# Nanobody design against a bacterial PPC domain-containing protein

The starting design was a 116-residue nanobody (VHH) that sat against a bacterial PPC domain-containing protein with all three CDR loops engaged. The structures and binding effects described here, however plausible, were computed and not measured.

Target sequence: MRGKMLKQIKVKIGEGEKIMASLERELAAKGIKEAVIVSCVGALRDFELITIHQDSKKIPPEHYKKKFDLKAELMGNGSVAAGSAHLHVVCGLDGGTALAGHLVEGTVTYFAEVTLLAEV

Starting nanobody: QVQLQESGGGLVQPGGSLRLSCAASGDTVSIIAMGWYRQSPGKQRELVATISLRGFTNHVYSVKGRFTISRENAKNAWYLQMNSLKPEDTGVYYCHANLAWYFQSWGQGTQVTVSS

The two are predicted to dock like this:
């Protein structure tokens, strides 16, 4: 059986850039269609999340989308499928609280670094 | 729950065009990527095209330049414009959505037949 190699890929995204758009642009430039996102660290501001509706009893649960005019510490992981990036994140706030969900978009504060494993 | 309904399939001559539509209902806010797949007789279902929430598109080589995926921002709908159709494009076309938490939703399919 021919062994397949997993390659570690890092994408750095700078101050003021849109994290999800920048990530997908870099993936397209590198020809990456499928990957596991093993780490995402950095900071965001002005971000939008999709998260579970608290009252939903359905499977899969109903969701809502909300924008947050906030600054947050960022951590997350996810995947790339058919060239689309999917990140679930925790956005840590001052005062010891956090917001979590599927990241729609956000503006990078200082930096963000996304680490992926992809087959080459 | 997300329900998908395709429309716009039919019989067309080689070289003709069709426009497929997919309408989504239910928990549509959970949709994070949209696509079209097809299944030709005797073959496995294959990807045709995708579009991300950010608007990035991907088309498989066999349809590149002939098919275009698009979405309508104000509606929960996406489309496949199919031009320069060939007999090889004959099959059942399914709309597809990736949902939050790695769930997926599929339409029931619409038949496209390209023949003289």
């Amino acid at each position: 059986m021919r062994g397949k190699m997993l390659k570690q890929i890092k994408v750095k995204i700078g101050e003021g850039e849109k994290i999800m758009a920048s990530l997908e642009r870099e993936l397209a430039a590198k020809g990456i269609k499928e990957a596991v996102i093993v780490s995402c660290v950095g900071a965001l501001r002005d971000f939008e999340l999709i998260t579970i509706h608290q009252d939903s009893k359905k499977i899969p649960p109903e969701h809502y989308k909300k924008k947050f005019d906030l600054k947050a510490e960022l951590m997350g992981n996810g995947s790339v499928a058919a060239g689309s990036a999917h990140l679930h994140v925790v956005c840590g706030l001052d005062g010891g609280t956090a917001l979590a969900g599927h990241l729609v978009e956000g503006t990078v504060t200082y930096f963000a670094e996304v680490t992926l494993l992809a087959e080459v | 729950q997300v329900q998908l309904q395709e429309s716009g399939g039919g019989l067309v001559q080689p070289g003709g065009s069709l426009r497929l539509s997919c309408a989504a209902s239910g928990d549509t806010v959970s949709i994070i990527a949209m696509g079209w797949y097809r299944q030709s007789p005797g073959k496995q279902r294959e990807l045709v095209a995708t579009i991300s929430l950010r608007g990035f598109t991907n088309h498989v080589y066999s349809v590149k330049g002939r098919f275009t995926i698009s979405r309508e921002n104000a509606k929960n709908a996406w489309y496949l414009q199919m031009n320069s159709l060939k007999p090889e494009d004959t099959g059942v076309y399914y709309c597809h959505a990736n949902l939050a938490w790695y769930f997926q939703s599929w339409g029931q399919g619409t038949q496209v037949t390209v023949s003289s």

Numbering is sequential along each chain and follows no antibody scheme. Target residues are identified as such, and all others belong to the binder.

In CDR1, Asp27, Val29 and Ser30 gathered around target His63, while Ile32 lay against target His86 and His102. CDR2 met a target helix, where Arg54 formed a salt bridge with target Glu24 and Phe56 rested alongside. Thr50 hydrogen-bonded to the backbone of target Ala82, in a loop. In CDR3, Trp101 leaned on target Ile52 and His88, Tyr102 on target Ser79, and Phe103 on target Pro60.

A script made each candidate from the best design so far, called the parent sequence.

## The target's histidine-rich strands and neighboring helix

The read on Ile32Asn/Phe56Val/Trp101Phe was a predicted gain in affinity. Asn32 replaced a purely nonpolar contact with hydrogen bonds to target His102 and the backbone of target Ala85, which plausibly suited this polar surface. Val56 still touched target Glu24. Phe101 kept the tryptophan's partners, reached target His63 and bonded through its backbone to target His86. The three changes shared the credit and were all carried forward.

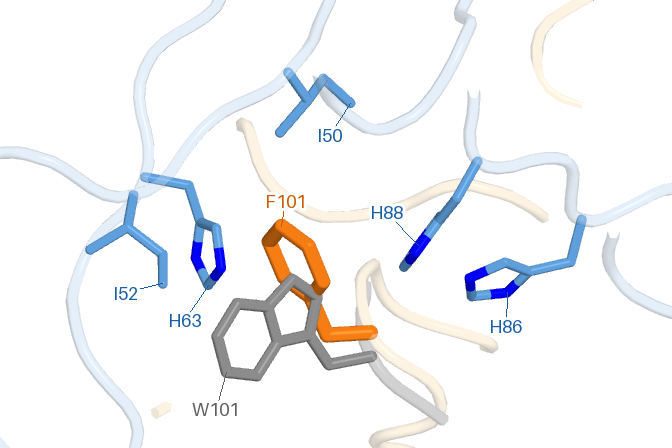
Trp101Phe beside target Ile52, His63, His86 and His88, with the old side chain in gray, the new one in orange and target residues in blue. Each close-up shows one of several predicted models, with close polar atoms joined by dashes; some don't hold up in repeat predictions, and the text doesn't count them.

The binder bearing Val56Trp/Leu99Tyr/Phe101Gln was predicted to stick to the target far worse than the parent sequence. Val56 had rested on target Glu24, Leu99 in CDR3 had grazed target His86, and Phe101 had lain across the target's strands. The candidate could not be placed reliably, so no new contacts explained the loss. Added bulk at 56 or 99 was one possible cause.

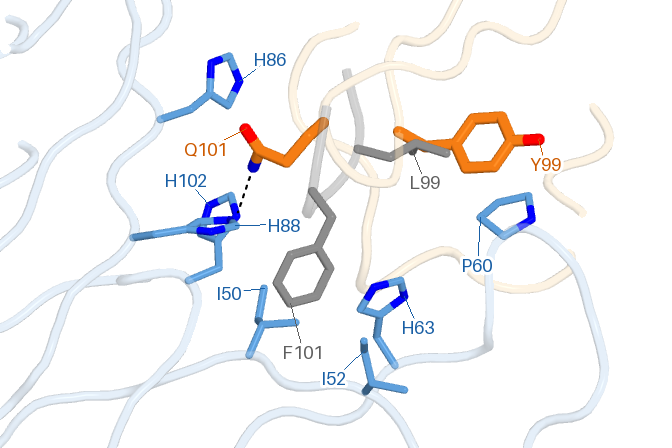
Phe101Gln/Leu99Tyr with target Ile52, His63, His86 and His88.

In the presence of Leu53Val/Asn98Gln, modelled binding appeared enhanced. Shortening residue 53 in CDR2 gave up its contact with target Val104. In CDR3, Asn98 had only brushed target His86, whereas the longer glutamine reached the backbone of target Ala81 with a hydrogen bond. Val56 also picked up target Ala21. Neither change was tested alone, and both entered the parent sequence.

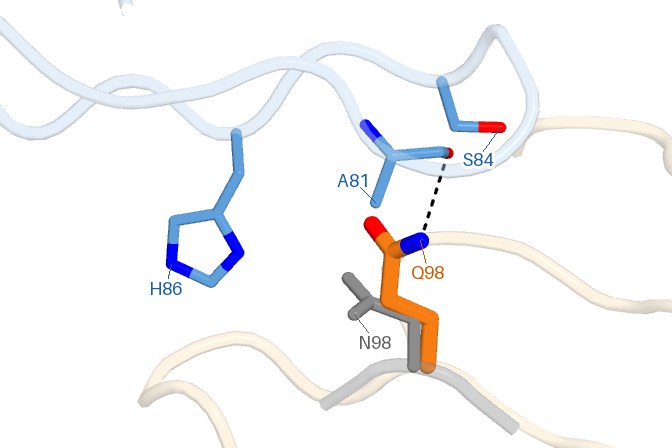
Asn98Gln with target Ala81, Ser84 and His86.

## CDR2 and the target's Ala82 loop

Introducing Thr50Trp/Arg54Lys into the binder sharply decreased its predicted affinity. Thr50 had bonded to target Ala82, and Arg54 had combined its salt bridge with hydrogen bonds to the backbone of target Ala85 and Val104. No trustworthy complex emerged, leaving only chemical inference: tryptophan lacks threonine's hydroxyl, and lysine keeps arginine's charge but cannot span as many acceptors.

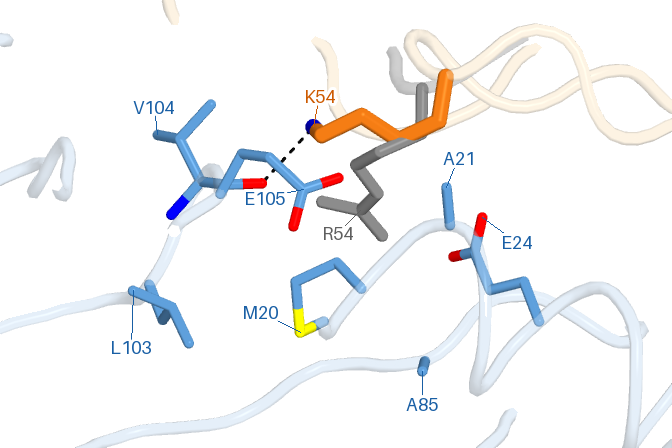
Arg54Lys with target Met20, Glu24, Ala85 and Val104.

For Ser30Gly/Thr50Ser, the prediction was a probable gain in affinity. Ser50 preserved the hydrogen bond to target Ala82 with a smaller side chain, while Gly30 drew back from target His63. Gln98 lost its bond to target Ala81, and framework Gln1 left target Pro60, so the contacts did not explain the improvement. This candidate became the parent sequence.

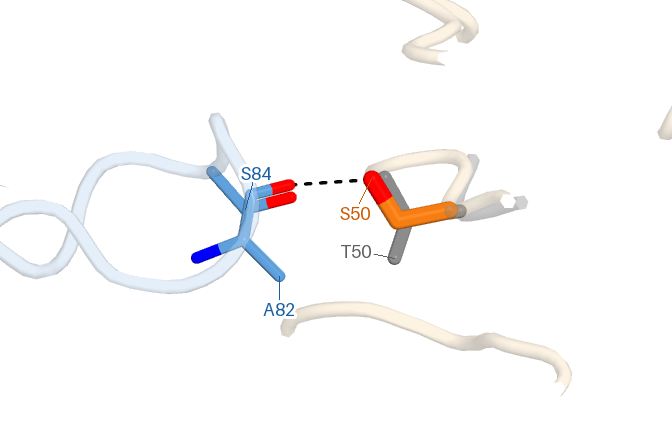
Thr50Ser with target Ala82 and Ser84.

## CDR3 on the strands and CDR2 on the helix

The binder bearing Thr57Phe/Phe101Tyr was expected to hold the target much less well than the parent sequence. Phe101 had nestled among target Ile50, Thr51, Ile52, Pro61 and His63, but Tyr101 only skimmed target His86. Residue 57 in CDR2 lost its faint contact with target Ala28. The added hydroxyl may have displaced the ring at 101, although the two changes were not separated.

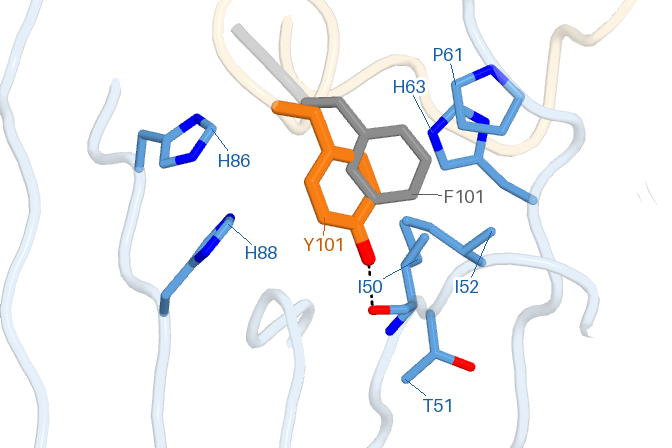
Phe101Tyr with target Ile50, Ile52, Pro61, His63 and His86.

With Val56Tyr present, computed binding appeared greatly diminished. Tyrosine touched the same helix residues as valine, target Ala21, Glu24 and Arg25, but neighboring Arg54 lost its contact with target Ala21. The large ring may have crowded the arginine. The contacts accounted poorly for so large a loss, and valine stayed.

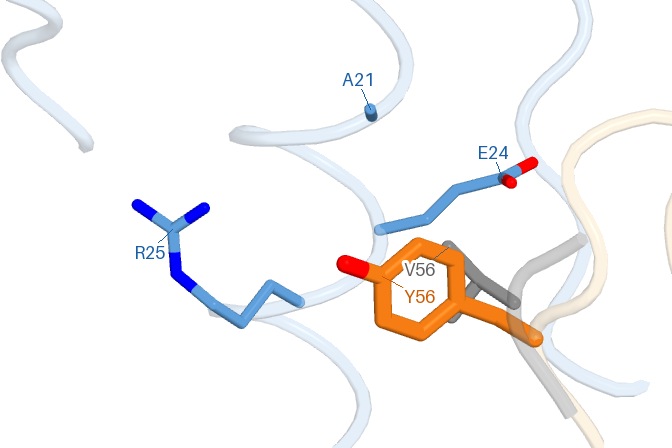
Val56Tyr with target Ala21, Glu24 and Arg25.

Introducing Phe101Gln left the predicted affinity essentially unchanged. The ring's broad contact with the surface around target Ile52 gave way to a hydrogen bond with target His63, apparently a fair trade. This suggested that Gln101 alone had not caused the earlier loss with Val56Trp/Leu99Tyr/Phe101Gln. The parent sequence kept Phe101.

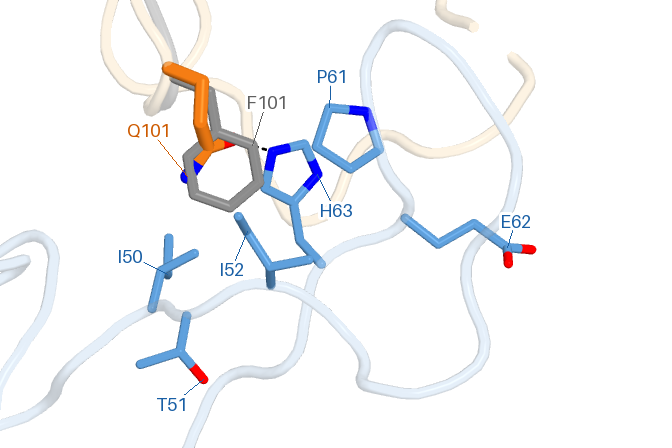
Phe101Gln with target Ile50, Ile52, Pro61 and His63.

The read on Ser50Val/Arg54Trp was a large predicted loss in affinity. Valine had no hydroxyl to offer target Ala82, and tryptophan had no charge to pair with target Glu24. Losing these polar anchors was a plausible cause, but the modelled placement was too uncertain to show what either new residue did.

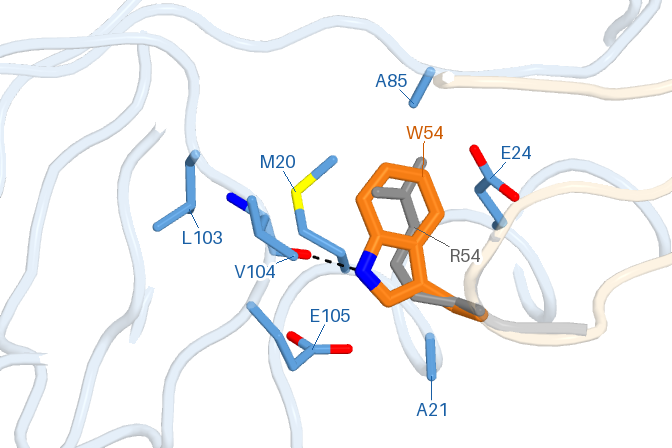
Arg54Trp with target Met20, Ala21, Glu24 and Val104.

## Around target His86, His63 and Glu24

The binder bearing Gln98Glu was predicted to stick better than the parent sequence. Gln98 had been only loosely in touch with target Ala81 and His86, whereas glutamate settled against that histidine and hydrogen-bonded to it. The side chains are similar in size, so the gain probably came from the carboxylate, a good acceptor for an imidazole NH. Asp27 and Leu99 also closed in on target His63, and Gln1 returned to target Pro60. The change was carried forward.

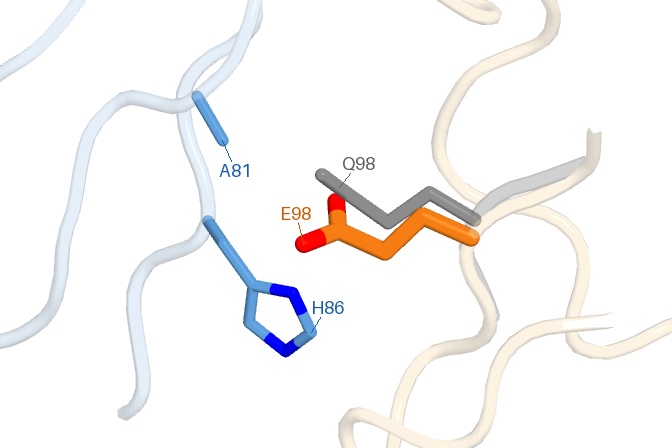
Gln98Glu with target Ala81 and His86.

In the presence of Glu98Pro/Ala100Arg, modelled binding appeared severely weakened. Proline abandoned target His86. Ala100 had tucked against target Ile50 and His102, with its backbone bonded to target His86 and His88, while arginine merely lay on target His63. A rigid proline and a long cationic side chain may together have kept CDR3 from seating closely.

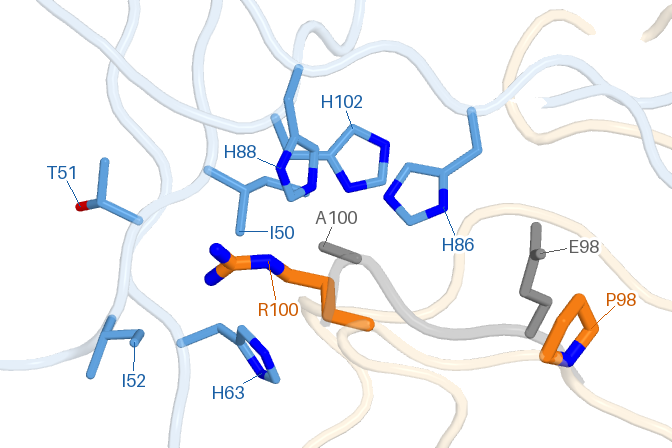
Ala100Arg/Glu98Pro with target Ile50, His63, His86, His88 and His102.

Introducing Arg54Tyr/Phe103Glu decreased the computed affinity. Tyr54 still covered the helix and bonded to the backbone of target Val104, but lost the salt bridge and the bond to target Ala85. Glu103 stayed on target Pro60 and added a hydrogen bond to target His63. That addition apparently did not offset the losses in CDR2, where Ser50 and Val56 also loosened.

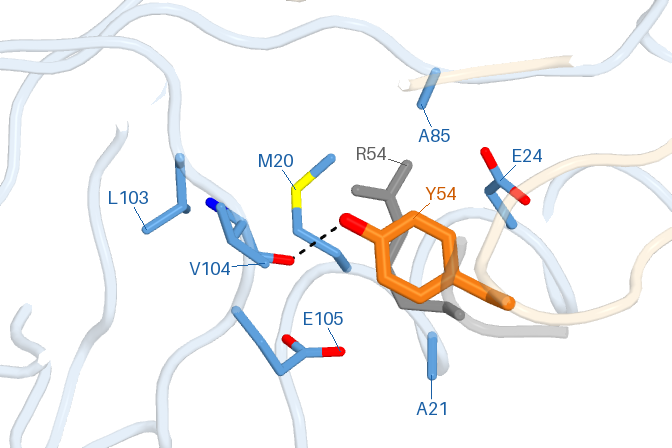
Arg54Tyr with target Met20, Glu24, Ala85 and Val104.

For Ala100Glu/Phe103Leu, the prediction was a probable loss in affinity. Glu100 hydrogen-bonded to target His88 and His102, but the bonds made by alanine's backbone disappeared. Leu103 kept phenylalanine's contact with target Pro60. Asp27 and Glu98 both lost histidine contacts, suggesting that the new bonds came at the expense of the surrounding fit.

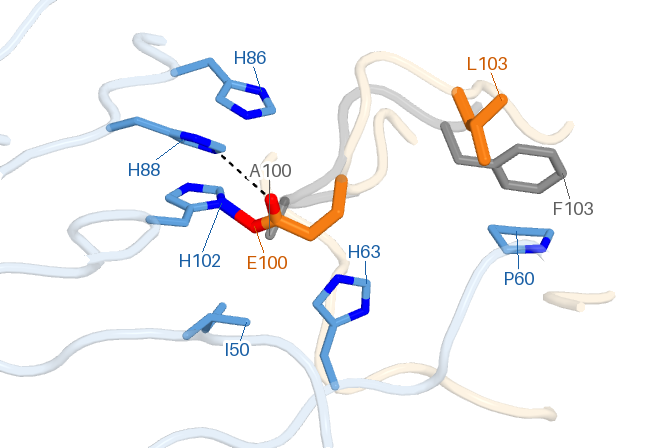
Ala100Glu/Phe103Leu with target Ile50, Pro60, His88 and His102.

The binder bearing Leu99Ser/Tyr102Leu was expected to stick about as well as the parent sequence. Ser99 only grazed target His63, where leucine had rested. Leu102 stayed on target His86 but gave up tyrosine's hydrogen bonds and its contact with target His88. Phe101 gained target Ile50, which may have compensated. Neither change was kept.

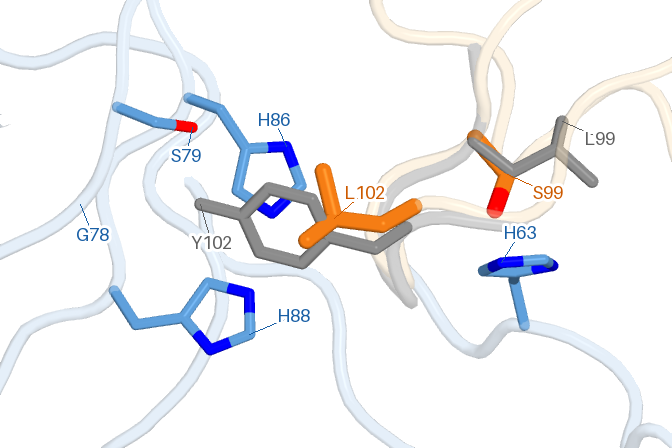
Tyr102Leu/Leu99Ser with target His63, Ser79, His86 and His88.

## Across the target's Ala82 loop and adjoining strands

With Gly30Ala/Val56Leu/Ala100Ile present, predicted binding appeared much diminished. Ala30, like glycine, hardly met the target. Leu56 retained target Glu24 but lost target Ala21 and Arg25. Ile100 touched target Ile50, His63 and His102 without alanine's backbone hydrogen bonds, and Ser50 and framework Leu47 no longer pressed on target Ala82. All three changes added bulk, which may have propped the surfaces apart.

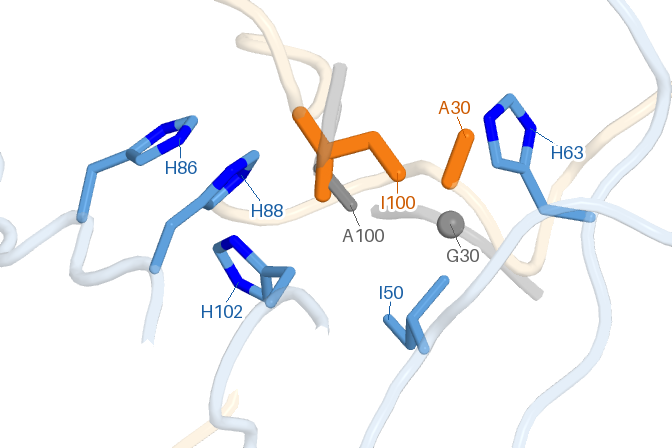
Ala100Ile/Gly30Ala with target Ile50, His63, His86, His88 and His102.

Introducing Ser50Leu greatly decreased the modelled affinity. Serine had fitted against target Ala82 and bonded to its backbone, whereas leucine made only glancing contact with target Ala82 and Ser84. The disturbance spread to Leu47, which left target Ala82, and to Tyr102, which lost its bond to target His86. This lone change suggested that the site needed small size, a hydroxyl or both.

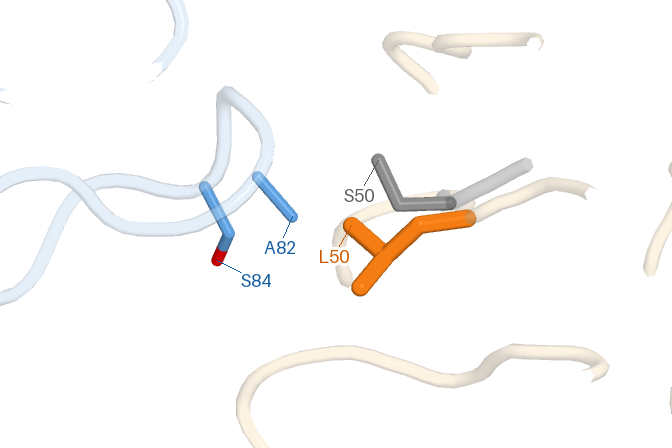
Ser50Leu with target Ala82 and Ser84.

The read on Ser50Glu/Phe101Tyr/Tyr102Phe was a steep predicted loss in affinity. Glu50 bonded to target Ser84 instead of target Ala82. Tyr101 kept target Ile52 and His63 but exchanged target Thr51 and Pro61 for target His88. Phe102 lost the hydrogen bonds to target Ser79 and His86. Blame could not be divided, although Tyr101 and hydroxyl-free residues at 50 had each appeared in earlier large losses.

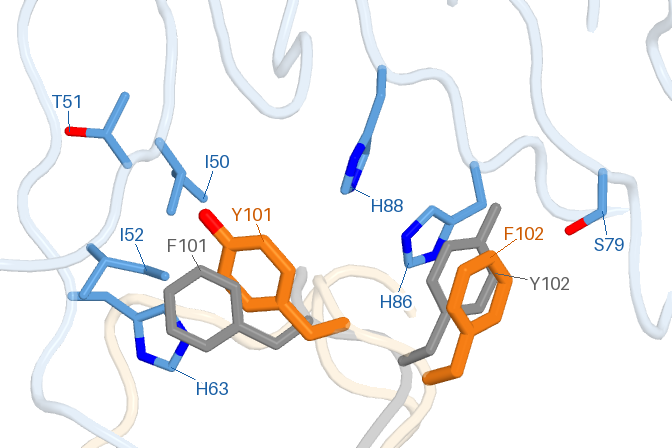
Phe101Tyr/Tyr102Phe with target Ile52, His63, Ser79, His86 and His88.

## The whole interface

The best design was the parent sequence established by Gln98Glu. It carried Ser30Gly/Ile32Asn/Thr50Ser/Leu53Val/Phe56Val/Asn98Glu/Trp101Phe relative to the start and was predicted to bind far better, with a confidently modelled interface.

Final nanobody: QVQLQESGGGLVQPGGSLRLSCAASGDTVGINAMGWYRQSPGKQRELVASISVRGVTNHVYSVKGRFTISRENAKNAWYLQMNSLKPEDTGVYYCHAELAFYFQSWGQGTQVTVSS

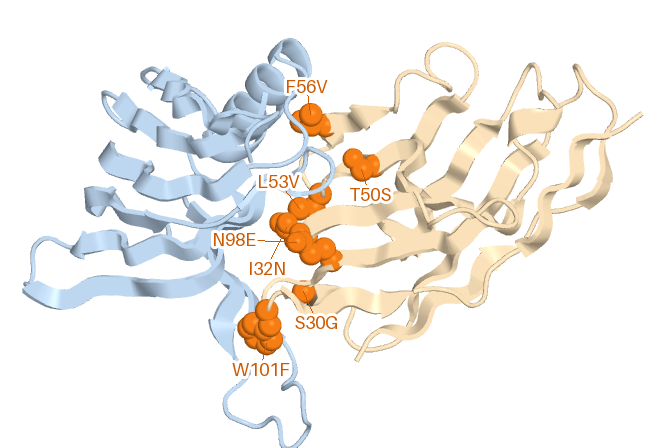
The final complex, with the target in pale blue, the binder in pale orange and side chains that differ from the start as orange spheres.

In CDR2, the predictions favored a small hydroxyl-bearing residue at 50 for the backbone of target Ala82, arginine at 54 for target Glu24 and nearby backbone groups, and a compact valine at 56 against the helix. Leu50 and Tyr56 were each very costly alone. Every candidate that replaced Arg54 also fared worse, though each carried a second change.

On the histidine-rich strands, they favored glutamate at 98 for target His86 and alanine at 100, apparently small enough to let its backbone bond to target His86 and His88. Asparagine at 32 suited target His102, though it was never tested alone, and the unvaried Asp27 and Val29 held target His63. Position 101 accepted phenylalanine or glutamine, and Ser99 with Leu102 was tolerated.

The predictions argued against larger side chains at 50, 56 and 100, against losing the hydroxyl at 50 or the arginine at 54, and, less directly, against tyrosine at 101. Overall, they favored compact residues and well-placed polar groups over added bulk.